Biochemist: The target is a gp16 family protein from Enterobacteriaceae: MRANTIKLIHVARRSLGLDDETYRSMLASVVPGKSSCRDMSDAQLNKVLETMKTRGFSPVPRPKPVVPAGIAGKIRTIWTVMHRQGFVTRNDDAAIDAYVRRITRLRNGGEGVAKLVWLRDDHAMAVLETLKKWHMRCMLEHLPGNGLKPTYERTCERYQQLQSK

The starting minibinder is: SREEGRREFGKYFNQLALAPTNKELAKVARETLREIMKKAGKYNEELLEKLASQILEYFKNPDPEAYIKAVDQIEEEFLKLFE

Modelled complex:
Amino acid sequence: MRANTIKLIHVARRSLGLDDETYRSMLASVVPGKSSCRDMSDAQLNKVLETMKTRGFSPVPRPKPVVPAGIAGKIRTIWTVMHRQGFVTRNDDAAIDAYVRRITRLRNGGEGVAKLVWLRDDHAMAVLETLKKWHMRCMLEHLPGNGLKPTYERTCERYQQLQSK
Amino acid sequence: SREEGRREFGKYFNQLALAPTNKELAKVARETLREIMKKAGKYNEELLEKLASQILEYFKNPDPEAYIKAVDQIEEEFLKLFE
């Protein structure tokens, strides 16, 4: 059991493409104070493996992603667009991480998630949706009403047309 | 209790964060807060407008880090409704 769990963690590490620094950081975030599987209990090892599964590890063999395709990547893309449009003043990891921590702290009533790259899918979807709404509110301030209920995709399209004139 | 207040503040903030327009944001900020204050038996229109205005200003800020201290201050005032 223990040996099999450790094997799967190493398979997951390779499958997710984690370098040593990222891997050790992930271990320490799951089990504070520990950066090696050899120091962990069976329960802690299972928690590490479940964390890696939520980040996209599958025990079924499949090709590694060429480009990260997670919700975190969508969040970074929207943030970059908002920065280009002038709606946010900074486009660096510290600014994005602060936003993530703010949204997730208020959802769970605790410390929140300190880094975008640590988000699980449920929290990542929540952050993505709040970011889309914020972006939409910013764009709508510059668009005349058209009598229709706004959607994010349509608002982006309308704003892009305004900017190209 | 403060714990109950923190959960209620989180729900309130989440509802605001998902508003699709600034018009809806402003409506939620006032209407939901009014309901919360009335349930707590501490309804005060002046305090409502103060808190709602501070919250709306927070949602307009282009740099979320600049307002972290302000959010903590808003939450502390909100928590007094649950004392």
């Amino acid at each position: 059991m223990r040996a099999n769990t450790i094997k799967l963690i190493h398979v997951a590490r390779r499958s997710l493409g984690l370098d040593d620094e990222t891997y050790r950081s992930m271990l320490a975030s799951v089990v504070p104070g520990k950066s090696s599987c050899r120091d962990m209990s069976d329960a802690q090892l299972n928690k590490v493996l479940e964390t890696m599964k939520t980040r996209g590890f599958s025990p079924v063999p499949r090709p590694k992603p060429v480009v990260p395709a997670g919700i975190a990547g969508k969040i970074r893309t929207i943030w970059t667009v908002m920065h280009r449009q002038g709606f946010v003043t900074r486009n660096d990891d510290a600014a994005i991480d602060a936003y993530v921590r703010r949204i997730t702290r208020l959802r769970n009533g605790g410390e929140g998630v300190a880094k975008l790259v640590w988000l699980r899918d449920d929290h990542a979807m929540a952050v993505l949706e709040t970011l889309k709404k914020w972006h939409m509110r910013c764009m709508l301030e510059h668009l005349p009403g058209n009598g229709l209920k706004p959607t994010y995709e349509r608002t982006c399209e309308r704003y892009q047309q305004l900017q190209s004139k | 209790s403060r714990e109950e207040g923190r959960r209620e503040f989180g729900k309130y903030f989440n509802q605001l964060a998902l508003a699709p327009t600034n018009k809806e944001l402003a409506k939620v900020a006032r209407e939901t807060l009014r309901e919360i204050m009335k349930k707590a038996g501490k309804y005060n229109e002046e305090l409502l407008e103060k808190l709602a205005s501070q919250i709306l200003e927070y949602f307009k800020n282009p740099d979320p880090e600049a307002y972290i201290k302000a959010v903590d201050q808003i939450e502390e005032e909100f928590l007094k409704l649950f004392e």

Structural biologist: These structures and binding outcomes are all predictions, so experiments might show something different.

Biochemist: The first variant changes binder Phe9 to Leu, Pro62 to Leu and Glu65 to Asp. On the target, Phe9 touches Leu106, Pro62 forms a backbone hydrogen bond with Thr89, and Glu65 pairs with Arg90. Does this undermine what the design does well?

Structural biologist: Yes, predicted binding falls sharply. Leu9 only grazes Leu106, and both the backbone bond and the salt bridge disappear. Any of these losses could contribute.

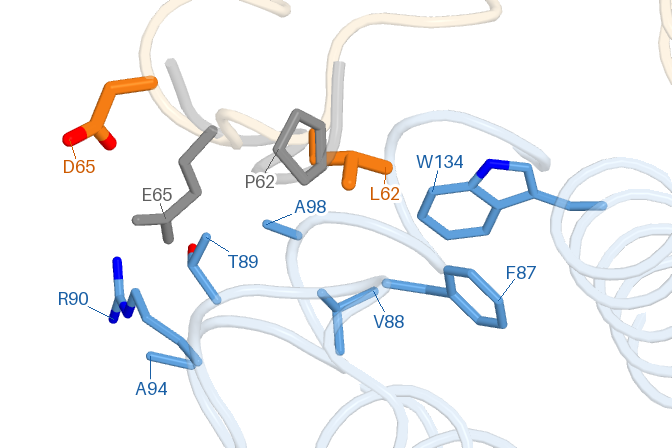
Pro62 to Leu and Glu65 to Asp, old side chains gray and new orange, with target residues including Thr89 and Arg90 in blue. Dashes in these pictures mark polar contacts in a single prediction; the text follows the consensus of the predictions, so the two can differ.

Biochemist: Back on the starting design, take Phe13 to Met, Leu18 to Met, Ala19 to Met and Asn22 to Tyr. The originals meet target Leu106, Glu129, Arg137 and Glu141, respectively. Is affinity enhanced?

Structural biologist: Yes, predicted affinity rises, and this becomes the working design. Tyr22 lies against target Arg137 and Glu141 and hydrogen-bonds to Trp134, as does the backbone of binder Phe59. Tyrosine's reach may help, though the methionines could share the credit.

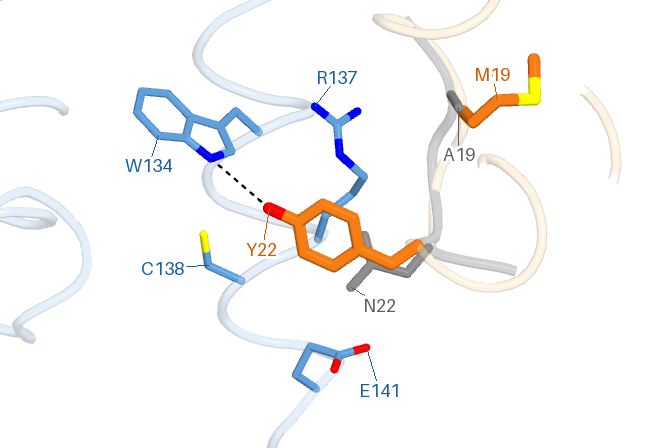
Asn22 to Tyr and Ala19 to Met, with target Trp134, Arg137 and Glu141.

Biochemist: Next come Met19 to Leu, Ala52 to Ser and Asp72 to Glu. Met19's backbone bonds to target Arg137, Ala52 has no steady partner, and Asp72 pairs with target Arg105. True or false: binding weakens.

Structural biologist: False; modelled binding barely shifts, so the working design stays. Leu19 keeps the bond, which needs no particular side chain. Glu72 loses the salt bridge, suggesting that it adds little.

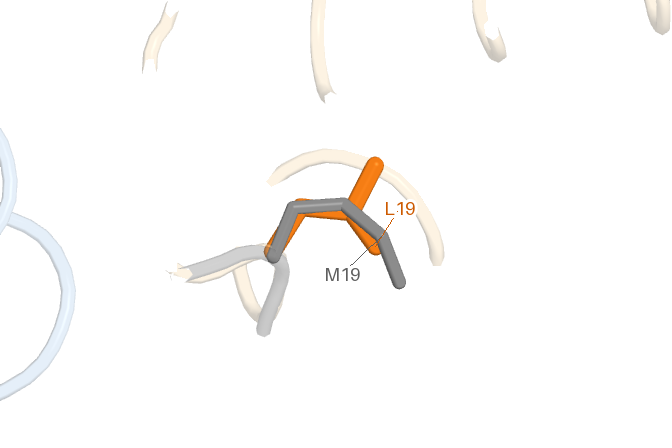
Met19 to Leu, with no target residue close enough to draw.

Biochemist: Do Leu25 to Ser, Phe59 to Leu, Pro62 to Ser and Glu65 to Asp undermine the working design? The old residues contact target Arg137, Trp134, Thr89 and Arg90, respectively.

Structural biologist: Yes, computed binding is weaker. Ser25 hardly reaches Arg137, and the Thr89 bond and Arg90 salt bridge vanish again. New backbone bonds to target Arg102 apparently fail to compensate.

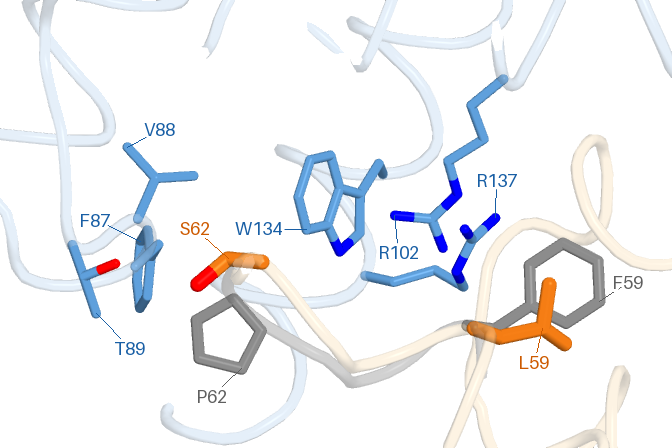
Pro62 to Ser and Phe59 to Leu, with target Thr89, Arg102 and Trp134.

Biochemist: Consider Asn14 to Ala, Lys38 to Glu and Glu65 to Pro. Asn14 brushes target Leu106 and Arg107, Lys38 has no steady contact, and Glu65 pairs with target Arg90. Is affinity enhanced?

Structural biologist: No, it is predicted to be comparable, and nothing carries forward. Pro65 rests on target Ala95 and Ala98, so nonpolar contact may stand in for the salt bridge.

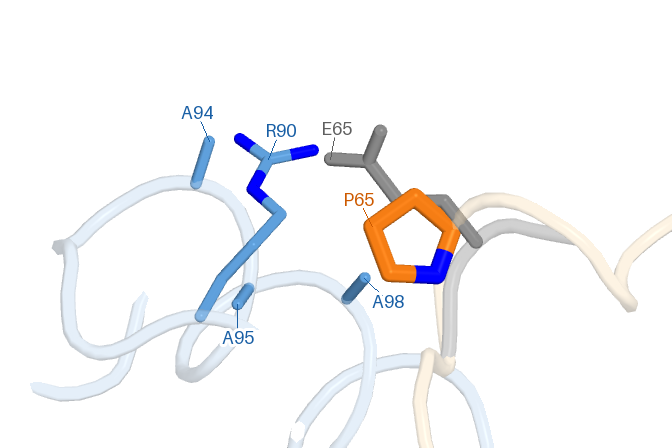
Glu65 to Pro, with target Arg90, Ala95 and Ala98.

Biochemist: Now Glu65 to Phe, Tyr67 to Gln and Lys69 to Asn. Glu65 has that same salt bridge, Tyr67 skims target Arg102, and Lys69 lacks a partner. True or false: the binder gets weaker.

Structural biologist: False, it is predicted to bind more strongly and becomes the working design. Phe65 covers target Arg90, Ala94, Ala95 and Ala98, while Gln67 hydrogen-bonds to Arg102. Those small alanines plausibly leave room for a ring, though no change is tested alone.

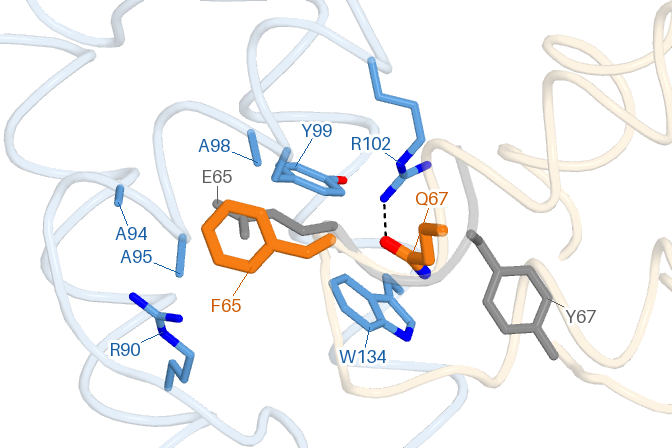
Glu65 to Phe and Tyr67 to Gln, with target Arg90, Ala94, Ala95, Ala98 and Arg102.

Biochemist: What about Phe9 to Ser, Met19 to Trp and Gln67 to Trp? These positions currently meet target Leu106, Arg137 and Arg102, respectively. Is the interface undermined?

Structural biologist: Yes, severely, in the prediction. Ser9 loses Leu106, Trp19 keeps the backbone bond, and Trp67 trades its hydrogen bond for contact with target Tyr99 and Trp134. Lost hydrophobic contact or added bulk could be responsible.

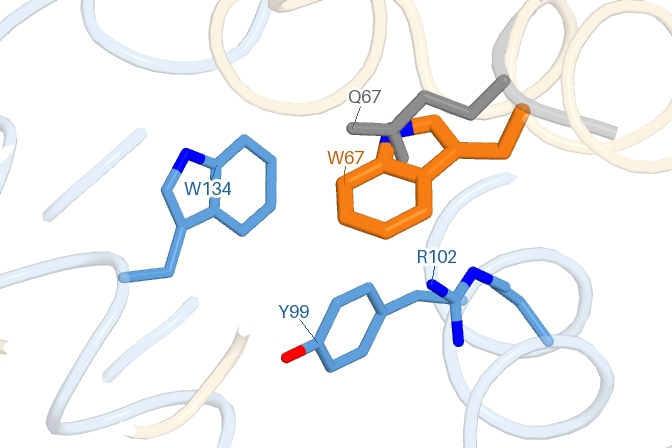
Gln67 to Trp, with target Tyr99, Arg102 and Trp134.

Biochemist: Take Pro20 to Leu, Thr21 to Lys, Tyr58 to His and Asp72 to Leu. The first two sit in a loop grazing target Arg137 and Leu140; the others engage target Arg102 and Arg105. Does affinity improve?

Structural biologist: No, expected affinity is greatly diminished. The binder cannot be placed reliably on the target, so there are no contacts to explain why.

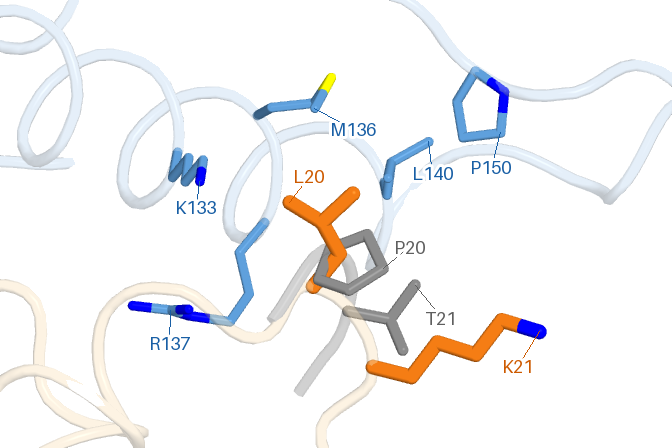
Pro20 to Leu and Thr21 to Lys, with target Met136, Arg137 and Leu140.

Biochemist: Among Lys38 to Glu, Ser53 to Glu and Asp72 to Glu, only the last replaces a residue with a steady partner, target Arg105. True or false: binding weakens.

Structural biologist: False; predicted binding hardly moves, and the working design stands. The salt bridge goes again, while binder Asn14 gains a bond to the backbone of target Leu106. Glu38 and Glu53 make no lasting contact, which probably explains their tolerance.

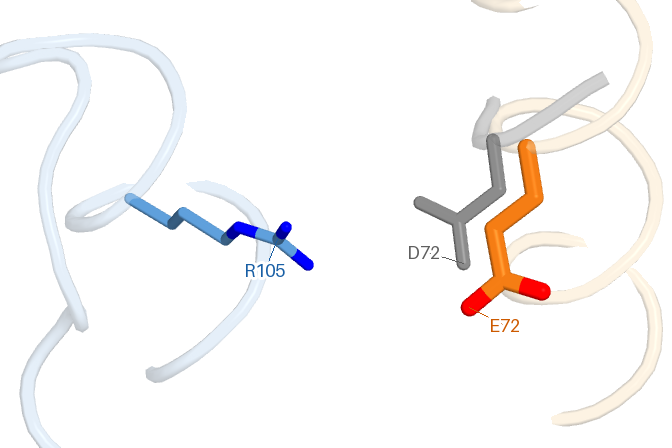
Asp72 to Glu, with target Arg105.

Biochemist: Next are Tyr22 to Leu, Pro62 to Val and Val71 to Ile. On the target, Tyr22 bonds to Trp134, Pro62 bonds to Thr89, and Val71 touches Arg102. Does this undermine the working design?

Structural biologist: Yes, modelled binding is far weaker. Both bonds go, and Ile71 shifts to target Leu106. Proline's rigid ring may hold the binder loop in shape for backbone pairing, since each replacement loses that pairing, although always alongside other changes.

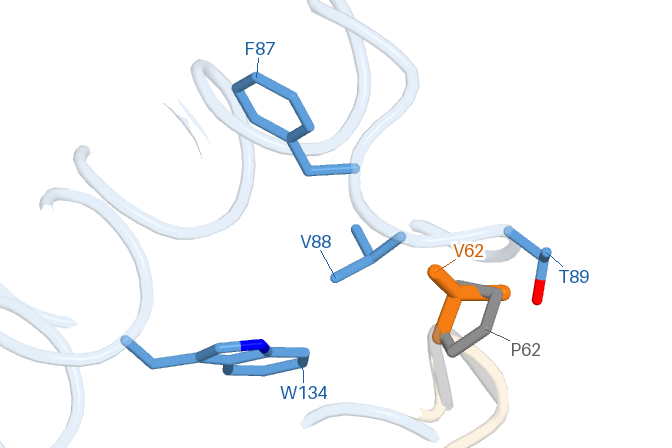
Pro62 to Val, with target Phe87, Val88 and Thr89.

Biochemist: Consider Tyr58 to Ala, Pro64 to Ile and Val71 to Glu. Tyr58 and Val71 both contact target Arg102, while Pro64 touches target Trp79 and Ala95. Is affinity enhanced?

Structural biologist: Yes, computed affinity rises, making this the working design. Glu71 forms a salt bridge with Arg102, and Ile64 settles against target Ala95 and Tyr99. Ala58 makes no steady contact, and binder Phe9 slips off target Leu106. The charge pairing and new packing plausibly outweigh those losses.

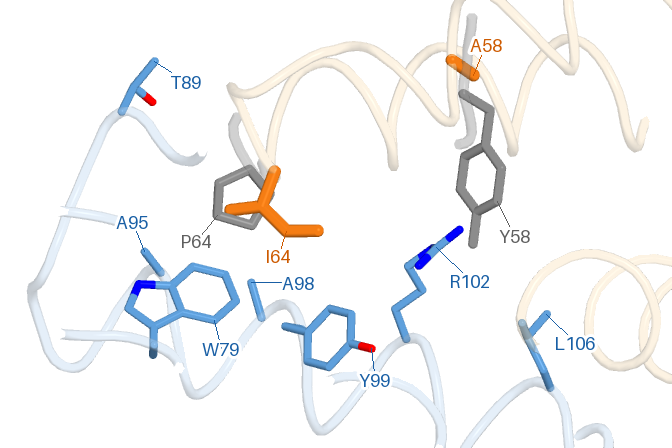
Pro64 to Ile and Tyr58 to Ala, with target Trp79, Ala95, Tyr99 and Arg102.

Biochemist: Now Pro20 to Ser, Tyr22 to Phe and Ile68 to Val. On the target, Pro20 grazes Met136, Tyr22 lies on Arg137 and Glu141, and Ile68 touches Ala98 and Arg102. True or false: binding weakens.

Structural biologist: False; the prediction is about level, so these are not kept. Ser20 bonds to target Lys133, Val68 loses Ala98, and Phe22 preserves the ring's contacts while adding target Cys138. The tyrosine hydroxyl seems dispensable here.

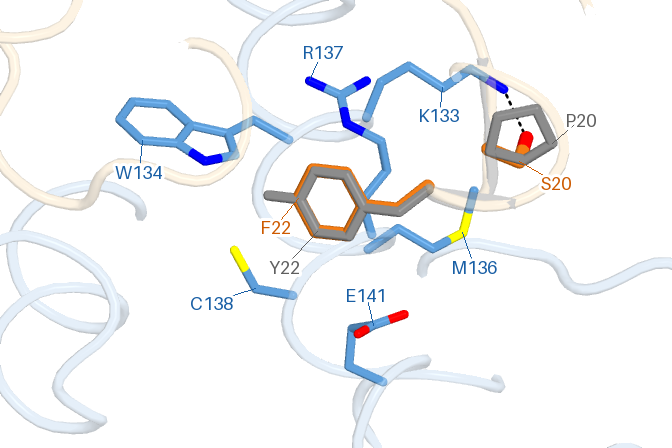
Tyr22 to Phe and Pro20 to Ser, with target Lys133, Arg137, Cys138 and Glu141.

Biochemist: Do Asn14 to Arg, Ile64 to Tyr and Phe65 to Arg undermine the interface? On the target, Asn14 touches Arg107, Ile64 meets Ala95 and Tyr99, and Phe65 covers Arg90 and the alanine patch.

Structural biologist: Yes, predicted binding drops. Arg14 bonds to the backbone of target Leu106 and Tyr64 reaches target Trp134, but Arg65 largely leaves the patch. A positive charge probably sits poorly near Arg90.

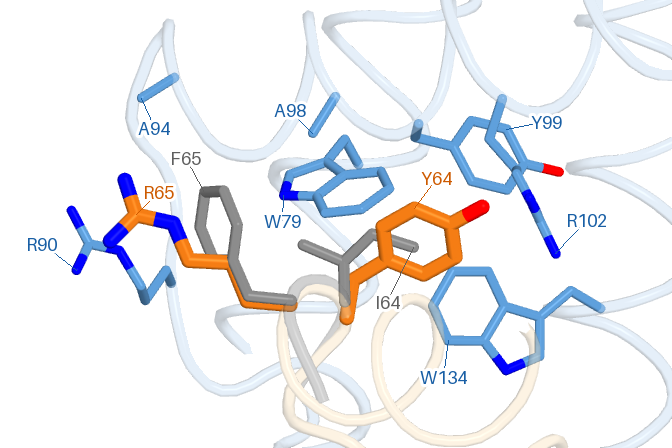
Ile64 to Tyr and Phe65 to Arg, with target Arg90, Ala94, Tyr99 and Trp134.

Biochemist: Take Asn14 to Trp, Met18 to Arg, Tyr22 to Trp and Asp72 to Glu. Met18 lies across target Glu129, Thr130 and Lys133; the others meet target Arg107, Arg137 and Arg105, respectively. Is affinity enhanced?

Structural biologist: No, expected affinity is comparable, and the working design stays. Trp14 adds target Leu106 and Thr130, and Trp22 hydrogen-bonds to target Glu141 and the Arg137 backbone. However, Arg18 makes only glancing contact and Glu72 loses its salt bridge, so gains and losses may cancel.

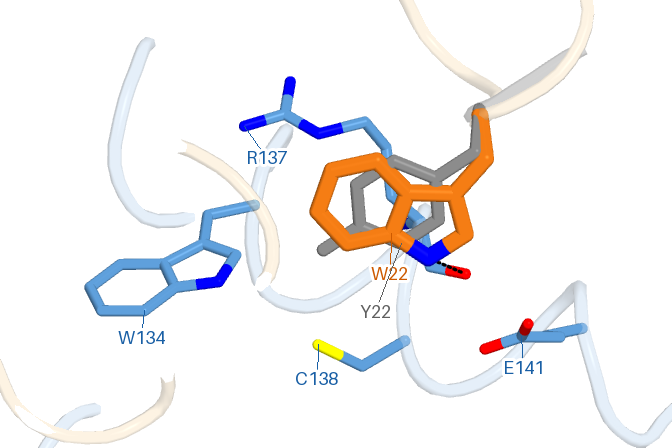
Tyr22 to Trp, with target Trp134, Arg137 and Glu141.

Biochemist: Next come Leu16 to Tyr, Met18 to Tyr and Phe59 to Leu. Met18 has those same partners, Leu16 brushes target Arg137, and Phe59 skims target Arg102, Trp134 and Arg137. True or false: binding weakens.

Structural biologist: True, it is predicted to weaken. Tyr18 bonds to target Thr130 but leaves Lys133, Tyr16 and Leu59 remain marginal, and binder Lys60 loses a salt bridge with target Glu141. Both variants carrying Leu59 fare worse, so Phe59 may support the binder's shape, though that is uncertain.

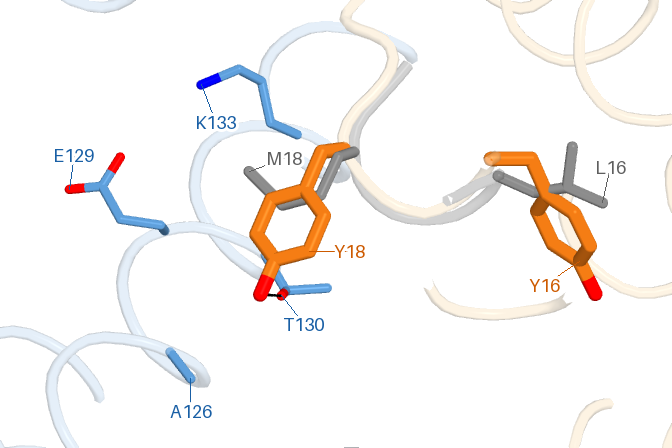
Met18 to Tyr and Leu16 to Tyr, with target Glu129, Thr130 and Lys133.

Biochemist: What about Ala17 to Asp, Met19 to Glu and Phe65 to Asp? The first two bond to target Arg137 through their backbones, and Phe65 covers the alanine patch. Is the working design undermined?

Structural biologist: No, the variant keeps pace in the prediction without replacing it. Both backbone bonds survive, while Asp17 pairs with target Arg102 and Asp65 with target Arg90. These salt bridges may offset the lost ring.

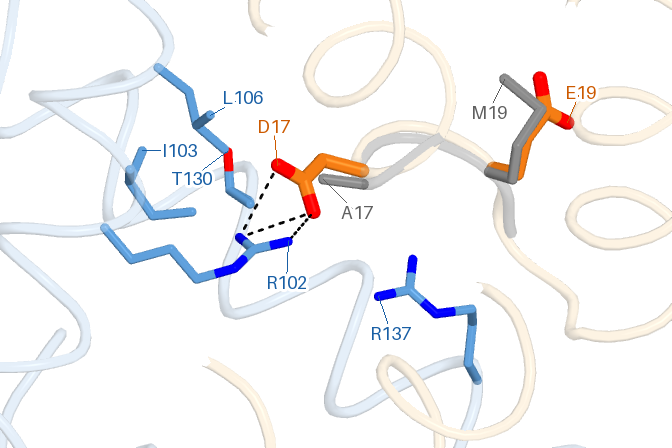
Ala17 to Asp and Met19 to Glu, with target Arg102, Thr130 and Arg137.

Biochemist: Consider Ala17 to Leu, Phe65 to Asp and Asp72 to Glu, where the current residues meet the target's Arg137, alanine patch and Arg105. Is affinity enhanced?

Structural biologist: No, modelled affinity is comparable. Leu17 adds target Ile103 and Thr130, Asp65 again pairs with target Arg90, and Glu72 loses its partner. Binder Met18 also loses some contact, so this looks like another even trade.

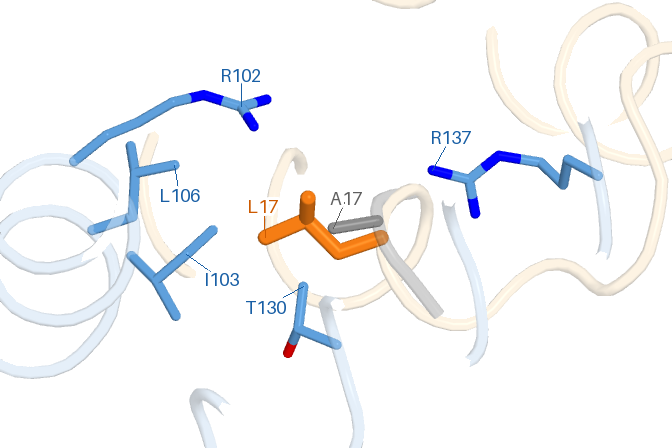
Ala17 to Leu, with target Ile103, Thr130 and Arg137.

Biochemist: Which design is best overall?

Structural biologist: The working design, which carries Met13, Met18, Met19 and Tyr22, then Phe65, Gln67 and Asn69, then Ala58, Ile64 and Glu71. It is predicted to bind far better than the start, with a confidently modelled interface: SREEGRREFGKYMNQLAMMPTYKELAKVARETLREIMKKAGKYNEELLEKLASQILEAFKNPDIFAQINAEDQIEEEFLKLFE

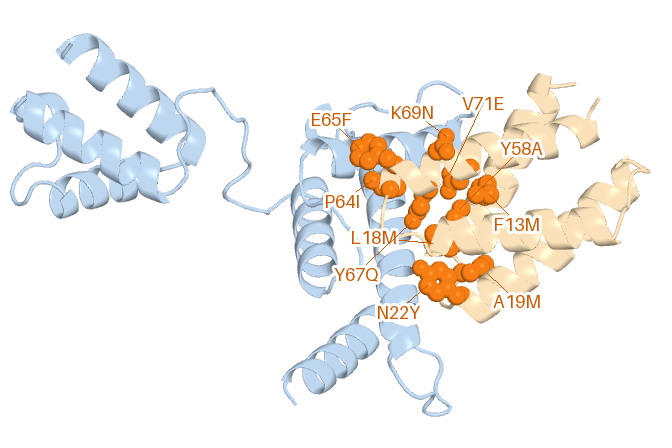
The final complex, with the target pale blue, the binder pale orange and side chains that differ from the start as orange spheres.

Biochemist: So what does this target want from a binder?

Structural biologist: The changes come in groups, so individual roles are inferred. The predictions favor Pro62 in the binder loop, pairing backbones with target Thr89. In the binder's fourth helix, they favor nonpolar Ile64 and Phe65 against the target's alanine patch and Tyr99, Gln67 beside target Trp134, and acidic Glu71 facing target Arg102. Aspartate at binder position 65 can keep pace when it reaches target Arg90.

Elsewhere, they favor Met13 on target Leu106, flexible Met18 along target Glu129 and Lys133, and an aromatic ring at binder position 22 against target Arg137 and Glu141. Binder positions 17 and 19 hold Arg137 through their backbones and accept varied side chains, while the salt bridge from binder Asp72 appears optional.

They argue against replacing binder Pro62, putting a positive charge at position 65, or shrinking Phe9 or Phe59, even though neither ring has a firm target contact in the final design.